Mutating an antibody against bacterial arsenate reductase

The target is a bacterial arsenate reductase (glutaredoxin): MLKRIFNTSNELSKTIQLLGYNAEDLIRKNEAIFKEKYKGKSLRETEWVAAMIEHPKLMERPIVIGEKKAVVARPAEKLLELL

The starting antibody Fv, with heavy (HC) and light (LC) chains each numbered sequentially: VH: DVQLQESGPSLVKPSQTLSLTCSVTGDSIDNYNWSWIRKFPGNRLEYMGYVNDDGDALYNPSLKSRISITRDTSKNQYYLDLNSVTTEDTATYYCANLSLSYWGQGTLVTVSA VL: DIVLTQSPATLSVTPGNSVSLSCRASQSVEDLLHWYQQKSHESPRLLIKFASTLESGIPSRFSGSGSGTDFTLSINSVETEDFGMYFCQQSLNMPYTFGGGTKLEIK

The predicted pose of the binder on its target:
Amino acid sequence: MLKRIFNTSNELSKTIQLLGYNAEDLIRKNEAIFKEKYKGKSLRETEWVAAMIEHPKLMERPIVIGEKKAVVARPAEKLLELL
Amino acid sequence: DVQLQESGPSLVKPSQTLSLTCSVTGDSIDNYNWSWIRKFPGNRLEYMGYVNDDGDALYNPSLKSRISITRDTSKNQYYLDLNSVTTEDTATYYCANLSLSYWGQGTLVTVSA
Amino acid sequence: DIVLTQSPATLSVTPGNSVSLSCRASQSVEDLLHWYQQKSHESPRLLIKFASTLESGIPSRFSGSGSGTDFTLSINSVETEDFGMYFCQQSLNMPYTFGGGTKLEIK
């Protein structure tokens, strides 16, 4: 399933687990919002998740969610990891 | 910084649609997800739903598709429509960002014949 | 829906004394529990986010603790400006839900 928007912290946290990431790994650090609001801050896992829910532009997108794995679909060849 | 202001009618008749506007200043509405919350007489707070930066919305199931939250980027505003209101919809209505750290001052809407 | 139960419903305190307010969740909300103050004719004001993080601009006499299902808001040396309603709110799942509130009043 291709996913660009997450509705809840619980939903996003489960997807991060399927990615095999820490939440900060999903943060787009070149975005203006990151530089303005989050650069230099040390946030907890749940706080990074909440930041991406509040500011979808902050999150790496799109994410393809399979039954047992997820991948950030950049580049498209990453989809092969869902085998 | 970010400031929110609710506007709309203070009195609505039963069976009509309650329509409110939230005007946002200090930042673009494209940078946040935006919520509506209401407080009933007796101090009970209810989260109504939100609209995201793509214009998609998620609603509290308790409102059973009576609710619509929309936005207009060109006006830097977002909106609440609540259909088929009854006296039980009398409340103070607040706009807020998704994390509920910025709140408007609230507007009392009374539903009465 | 996740039910948040606040106790006591009303708490009378003499200014200068310390108090604790309880919020209990019907299932774990991890640390996604937030505390708000609402005075008469005002909008809610965020005090504590993520169970224990003090919001910028909030006096340090406010503190929060707990995780999972049991949470506490503490006010050290209550001031007269602190009386009003206090609500907890969870952001783990939609819909977000609020507790029923605790009224803090001057004894």

All structures and binding outcomes here are computed predictions, with no experiment behind them.

Does HC N97D weaken or strengthen the antibody's grip on the target? It is predicted to weaken it. In the parent, this CDR-H3 asparagine lies against target E54 and hydrogen-bonds to it. The variant cannot be placed reliably on the target, so its contacts are unknown. Aspartate plausibly replaces a hydrogen-bond donor with a charge that repels the glutamate. N97 stays.

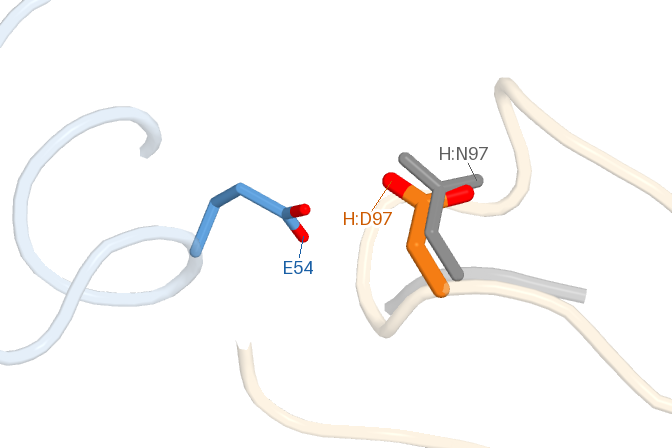
HC N97D near target E54, with the old side chain in gray, the new one in orange and the target in blue. The close-ups each come from a single predicted structure, whose polar contacts are dashed; the description keeps to bonds found in a majority of the models.

Is LC S52R + N93D harmful or helpful? Helpful, according to the prediction. In CDR-L2, serine only grazes target R44, while arginine rests against it despite their shared charge, as the flat ends of two arginines can. In CDR-L3, aspartate loses asparagine's hydrogen bond to target N10 and just brushes T8 and N10. Elsewhere, HC N52 meets target I5. Neither mutation can be credited alone, and both enter the new parent.

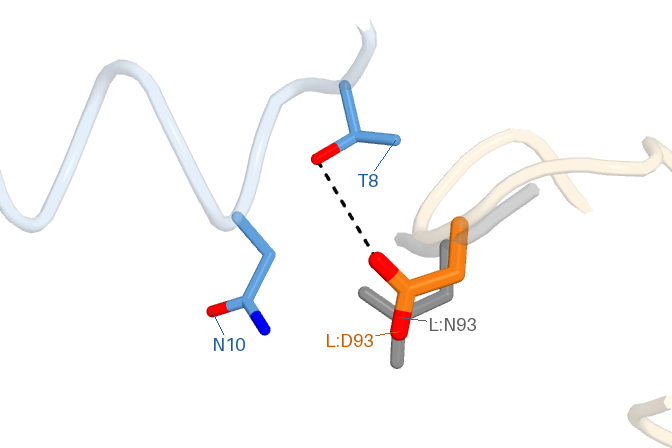
LC N93D with target T8 and N10.

If we introduce HC S99G, does predicted binding go down? No, it holds about steady. This CDR-H3 serine touches target E54 and hydrogen-bonds to it through both backbone and side chain. Glycine keeps only the backbone bond, while LC D93 gains a hydrogen bond to target N10. The hydroxyl seems dispensable here, but the parent is kept.

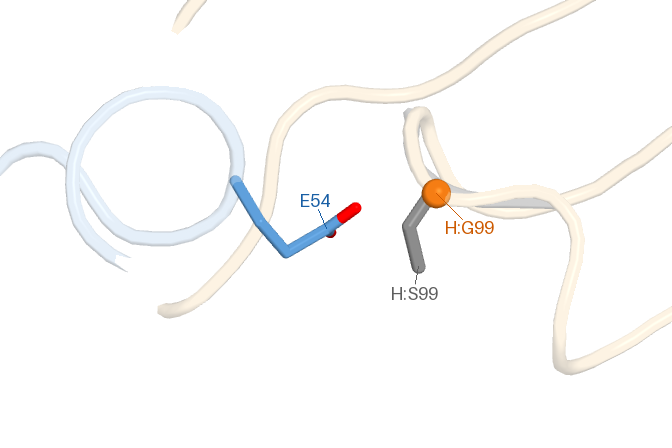
HC S99G with target E54.

Is the LC E30L variant worth synthesizing for tighter binding? Likely so, since it is predicted to bind better. Both glutamate and leucine at this CDR-L1 position make only glancing contact with target T46, so the direct contacts explain little, although LC D93 gains a hydrogen bond to target N10. Removing a negative charge near the target's T46 and E47 may help. L30 is carried forward.

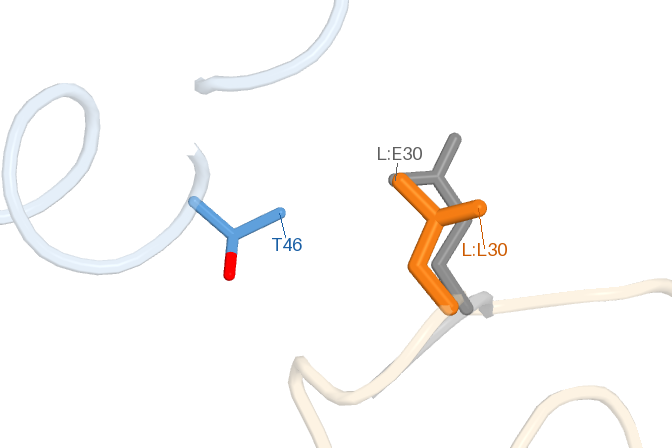
LC E30L with target T46.

What is the expected binding outcome of HC L58P + LC D93Y? Probably little change. Proline in CDR-H2 sits against target N7, as leucine did. Tyrosine keeps contact with target N10 but gives up aspartate's hydrogen bonds to T8 and N10, while LC L92 picks up contact with target S9. Added surface contact may offset the lost bonds. Neither mutation is kept.

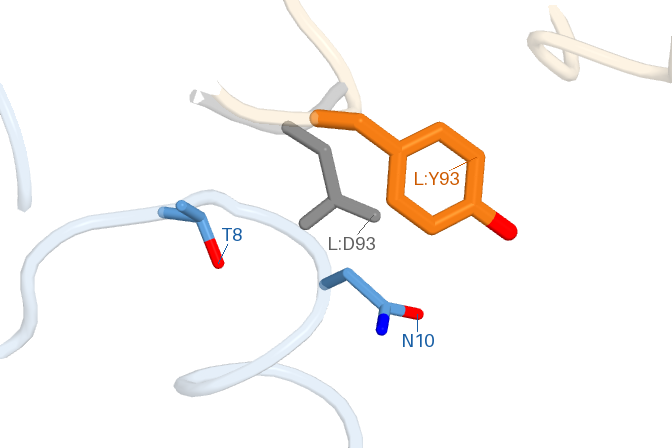
LC D93Y with target T8 and N10.

Would HC D53H + LC D31T loosen or tighten the grip? The prediction is that it loosens greatly. In CDR-H2, histidine still touches target P56 but loses aspartate's salt bridge to R61. In CDR-L1, threonine keeps a hydrogen bond to target T46 but loses the snug fit against it and the salt bridge to R44. Giving up both charge pairs probably accounts for the drop, in unknown shares. The parent stands.

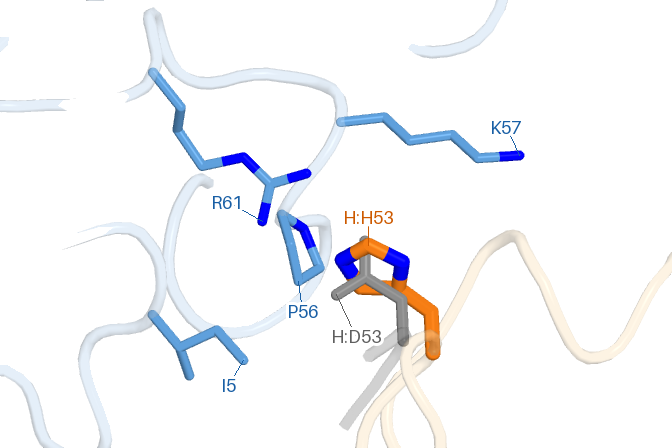
HC D53H with target I5, P56, K57 and R61.

Does HC D30S + D53Y + D54L + LC M94I help or harm? It is predicted to help. HC Y53 trades the salt bridge to target R61 for a broad contact across I5, P56 and K57 and a hydrogen bond to E60. Its neighbor HC L54 touches target I5 more lightly than aspartate did. In CDR-H1, HC S30 loses a faint contact with target K57, while HC N31 and Y32 lose hydrogen bonds to target H55 and K37. In CDR-L3, LC I94 meets target T8 just as methionine did.

A ring suits the nonpolar surface of I5 and P56, making tyrosine an appealing explanation, though this variant does not isolate it. All four mutations join the parent.

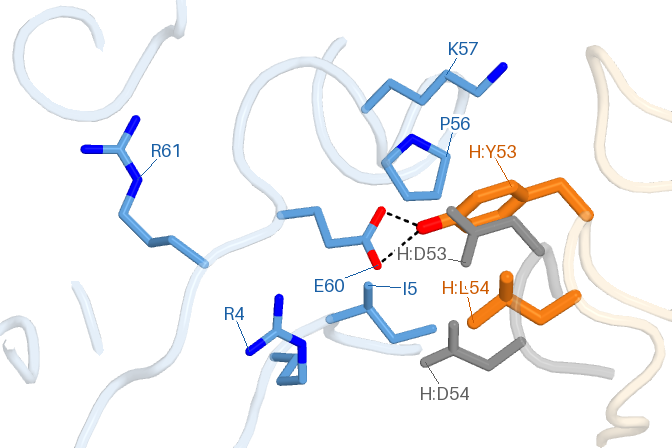
HC D53Y + D54L with target R4, I5, P56, K57, E60 and R61.

With LC D31N + R52S, does binding go down? Yes, it is predicted to drop sharply. Asparagine keeps the hydrogen bond to target T46 but cannot form the salt bridge to R44, and serine hardly reaches R44. LC T53 also loses its hydrogen bond to R44, and LC L32 its contact with T46. This is another steep loss involving LC D31, which suggests its charge matters, though both times a second mutation came along. The parent is unchanged.

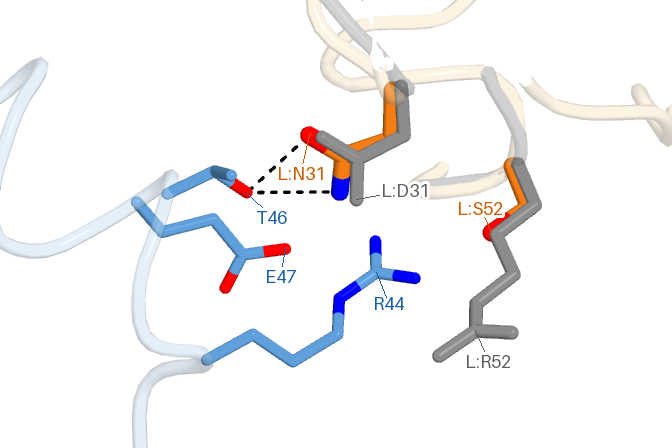
LC D31N + R52S with target R44, T46 and E47.

Is HC S99G worth making on the current parent? Probably not, as predicted binding again looks unchanged. Serine's bond to target E54 now comes only from its backbone, which glycine supplies equally well. HC N31, Y32 and N33 gain contacts with target H55, E54 and P56, respectively, without a clear net benefit. S99 remains.

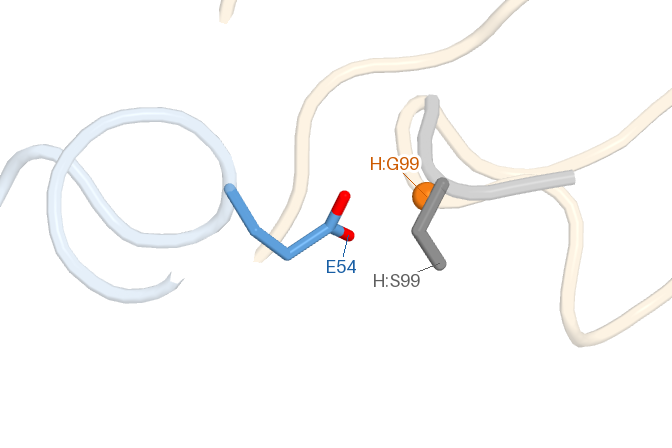
HC S99G with target E54.

What should we expect from HC Y53F? Probably diminished binding. Phenylalanine still covers target I5 and P56, but the hydrogen bond to E60 and the contact with K57 disappear. HC L54 settles against I5 without making up the difference. Since the only chemical change is the missing hydroxyl, this site appears to want a hydrogen-bond donor as well as a ring. Y53 is retained.

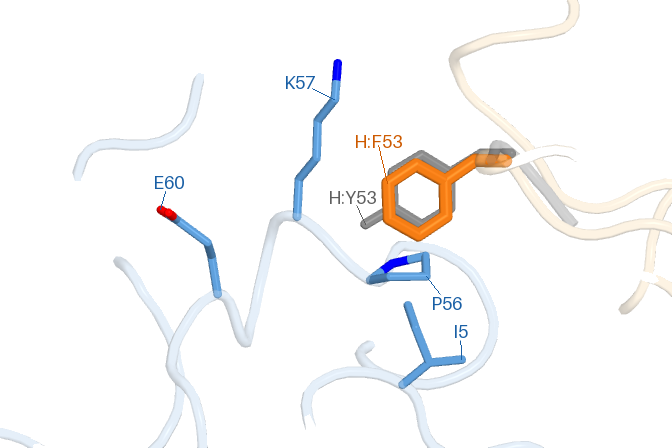
HC Y53F with target I5, P56, K57 and E60.

Does HC Y50L + L98G weaken or strengthen the grip? It strengthens it, in the prediction. In CDR-H2, tyrosine's hydrogen bonds to the backbone and side chain of target N7 vanish. In CDR-H3, leucine's contacts with target I53 and E54 go too. Neither new residue touches the target steadily, and HC S99 now bonds to E54 through its side chain instead of its backbone. These contacts do not explain the gain, though smaller residues might let the loops settle more comfortably. Both mutations pass into the parent.

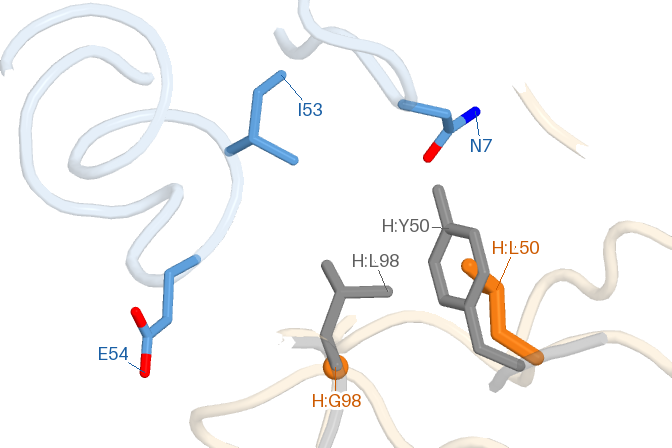
HC Y50L + L98G with target N7, I53 and E54.

Is HC Y53E + L54D + LC L30D + R52S harmful or helpful? Very harmful, the modelling suggests. HC E53 forms a salt bridge with target R61 and touches P56 and K57, but loses I5 and E60. HC D54 pairs with target R4 while staying against I5. LC D30 loses the contact leucine now makes with target T46, and LC S52 hydrogen-bonds to R44 in place of lying against it. The new salt bridges, perhaps weakened by surrounding water, do not appear to repay the lost packing. None of these is kept.

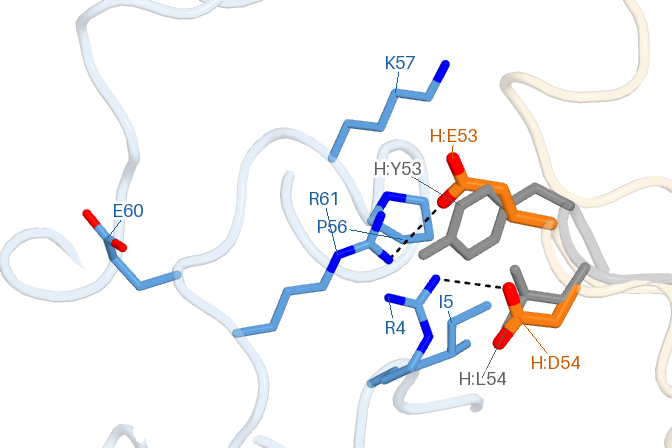
HC Y53E + L54D with target R4, I5, P56, K57, E60 and R61.

If we introduce HC Y32D, does predicted binding fall? Yes, it drops. The CDR-H1 tyrosine rests against target H55, whereas aspartate loses that contact and brings a negative charge close to E54. HC N31 regains a backbone hydrogen bond to H55, apparently too little to compensate. As with HC N97D, an acid near E54 seems unwelcome, and Y32 stays.

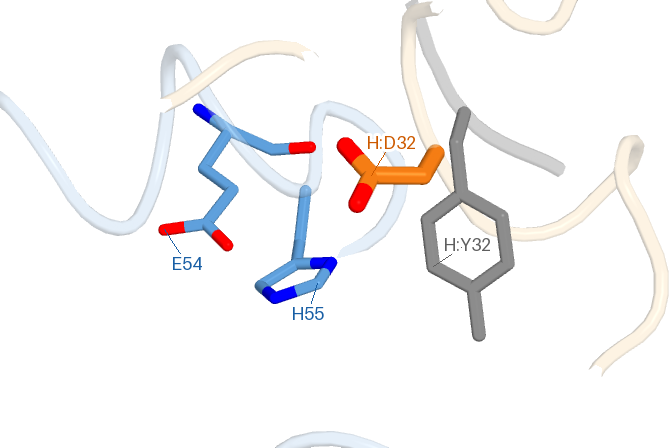
HC Y32D with target E54 and H55.

Is HC L58I + LC D93R worth synthesizing? No, it is expected to bind far worse. Isoleucine preserves the contact with target N7, but arginine only skims target N10, where aspartate had fitted closely and made a hydrogen bond. That points toward LC R93 without proving it responsible. Since the variant with tyrosine here held steady, the lost bond alone seems insufficient, and positive charge or poor fit may matter. The parent is kept.

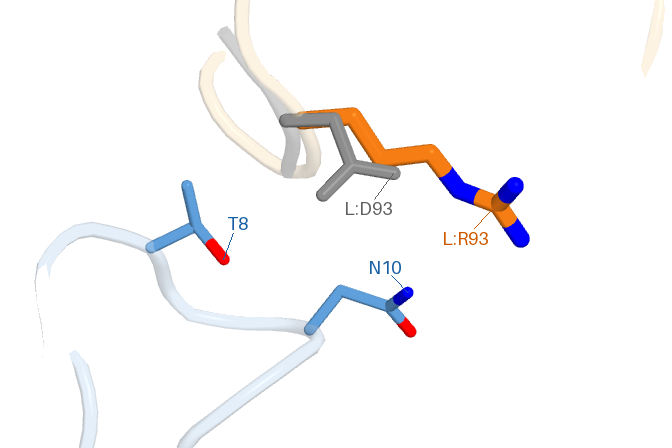
LC D93R with target T8 and N10.

What is the expected outcome of HC L58H + S101R + LC L30N + L92S? Probably much weaker binding. HC H58 adds a hydrogen bond to its contact with target N7, and HC position 101 in CDR-H3 has no lasting target contact before or after. LC N30 retreats to the edge of target T46. In CDR-L3, LC S92 keeps the backbone-to-backbone bond with target N10 but loses leucine's packing there. The two lost LC leucines are plausible causes, though an indirect effect of HC R101 is possible. The variant is set aside.

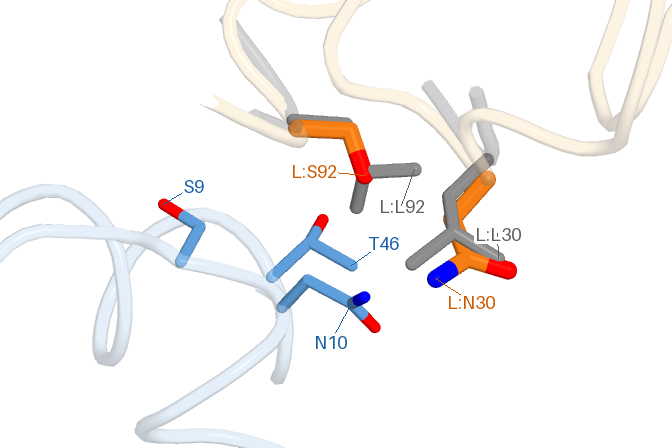
LC L30N + L92S with target S9, N10 and T46.

Does HC Y53K + LC R52N weaken or strengthen the grip? It is predicted to weaken it greatly. Lysine still lies along target I5 and P56 but, despite its positive charge, makes no bond to E60. Asparagine hydrogen-bonds to target R44 without arginine's packing. Either loss could matter, and the parent stays.

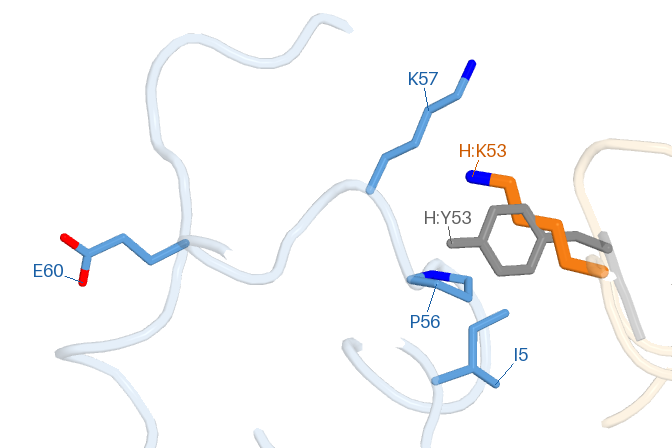
HC Y53K with target I5, P56, K57 and E60.

The best design carries HC D30S + Y50L + D53Y + D54L + L98G and LC E30L + S52R + N93D + M94I. It has a confidently modelled interface and is predicted to bind far better than the start: VH: DVQLQESGPSLVKPSQTLSLTCSVTGDSISNYNWSWIRKFPGNRLEYMGLVNYLGDALYNPSLKSRISITRDTSKNQYYLDLNSVTTEDTATYYCANGSLSYWGQGTLVTVSA VL: DIVLTQSPATLSVTPGNSVSLSCRASQSVLDLLHWYQQKSHESPRLLIKFARTLESGIPSRFSGSGSGTDFTLSINSVETEDFGMYFCQQSLDIPYTFGGGTKLEIK

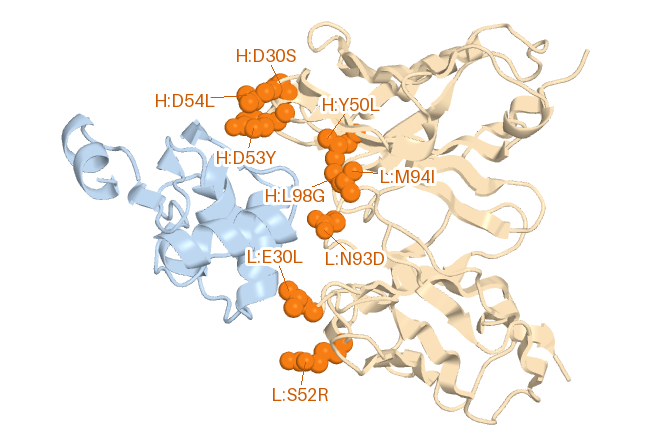
The final complex, with the target in pale blue, the antibody in pale orange and side chains that differ from the start as orange spheres.

Against target I5, P56 and E60, the predictions favor a ring that also donates a hydrogen bond, with tyrosine at HC 53 outdoing phenylalanine. Around target E54 and H55, they favor neutral residues, namely HC Y32, HC N97 and a small residue at HC 99.

At target R44 and T46, they favor LC D31 for its salt bridge, leucine at LC 30 and arginine at LC 52, although only the leucine was tested alone. LC F50, never varied, covers target E47 and A50 on the adjoining helix. Along target N7 to N10, the favored design offers nonpolar HC L58, LC L92 and LC I94, with LC D93 hydrogen-bonding to N10.

The predictions argue against acids near target E54 and, less conclusively, against neutralizing LC D31, placing arginine at LC 93, or trading well-fitted side chains for extra polar bonds.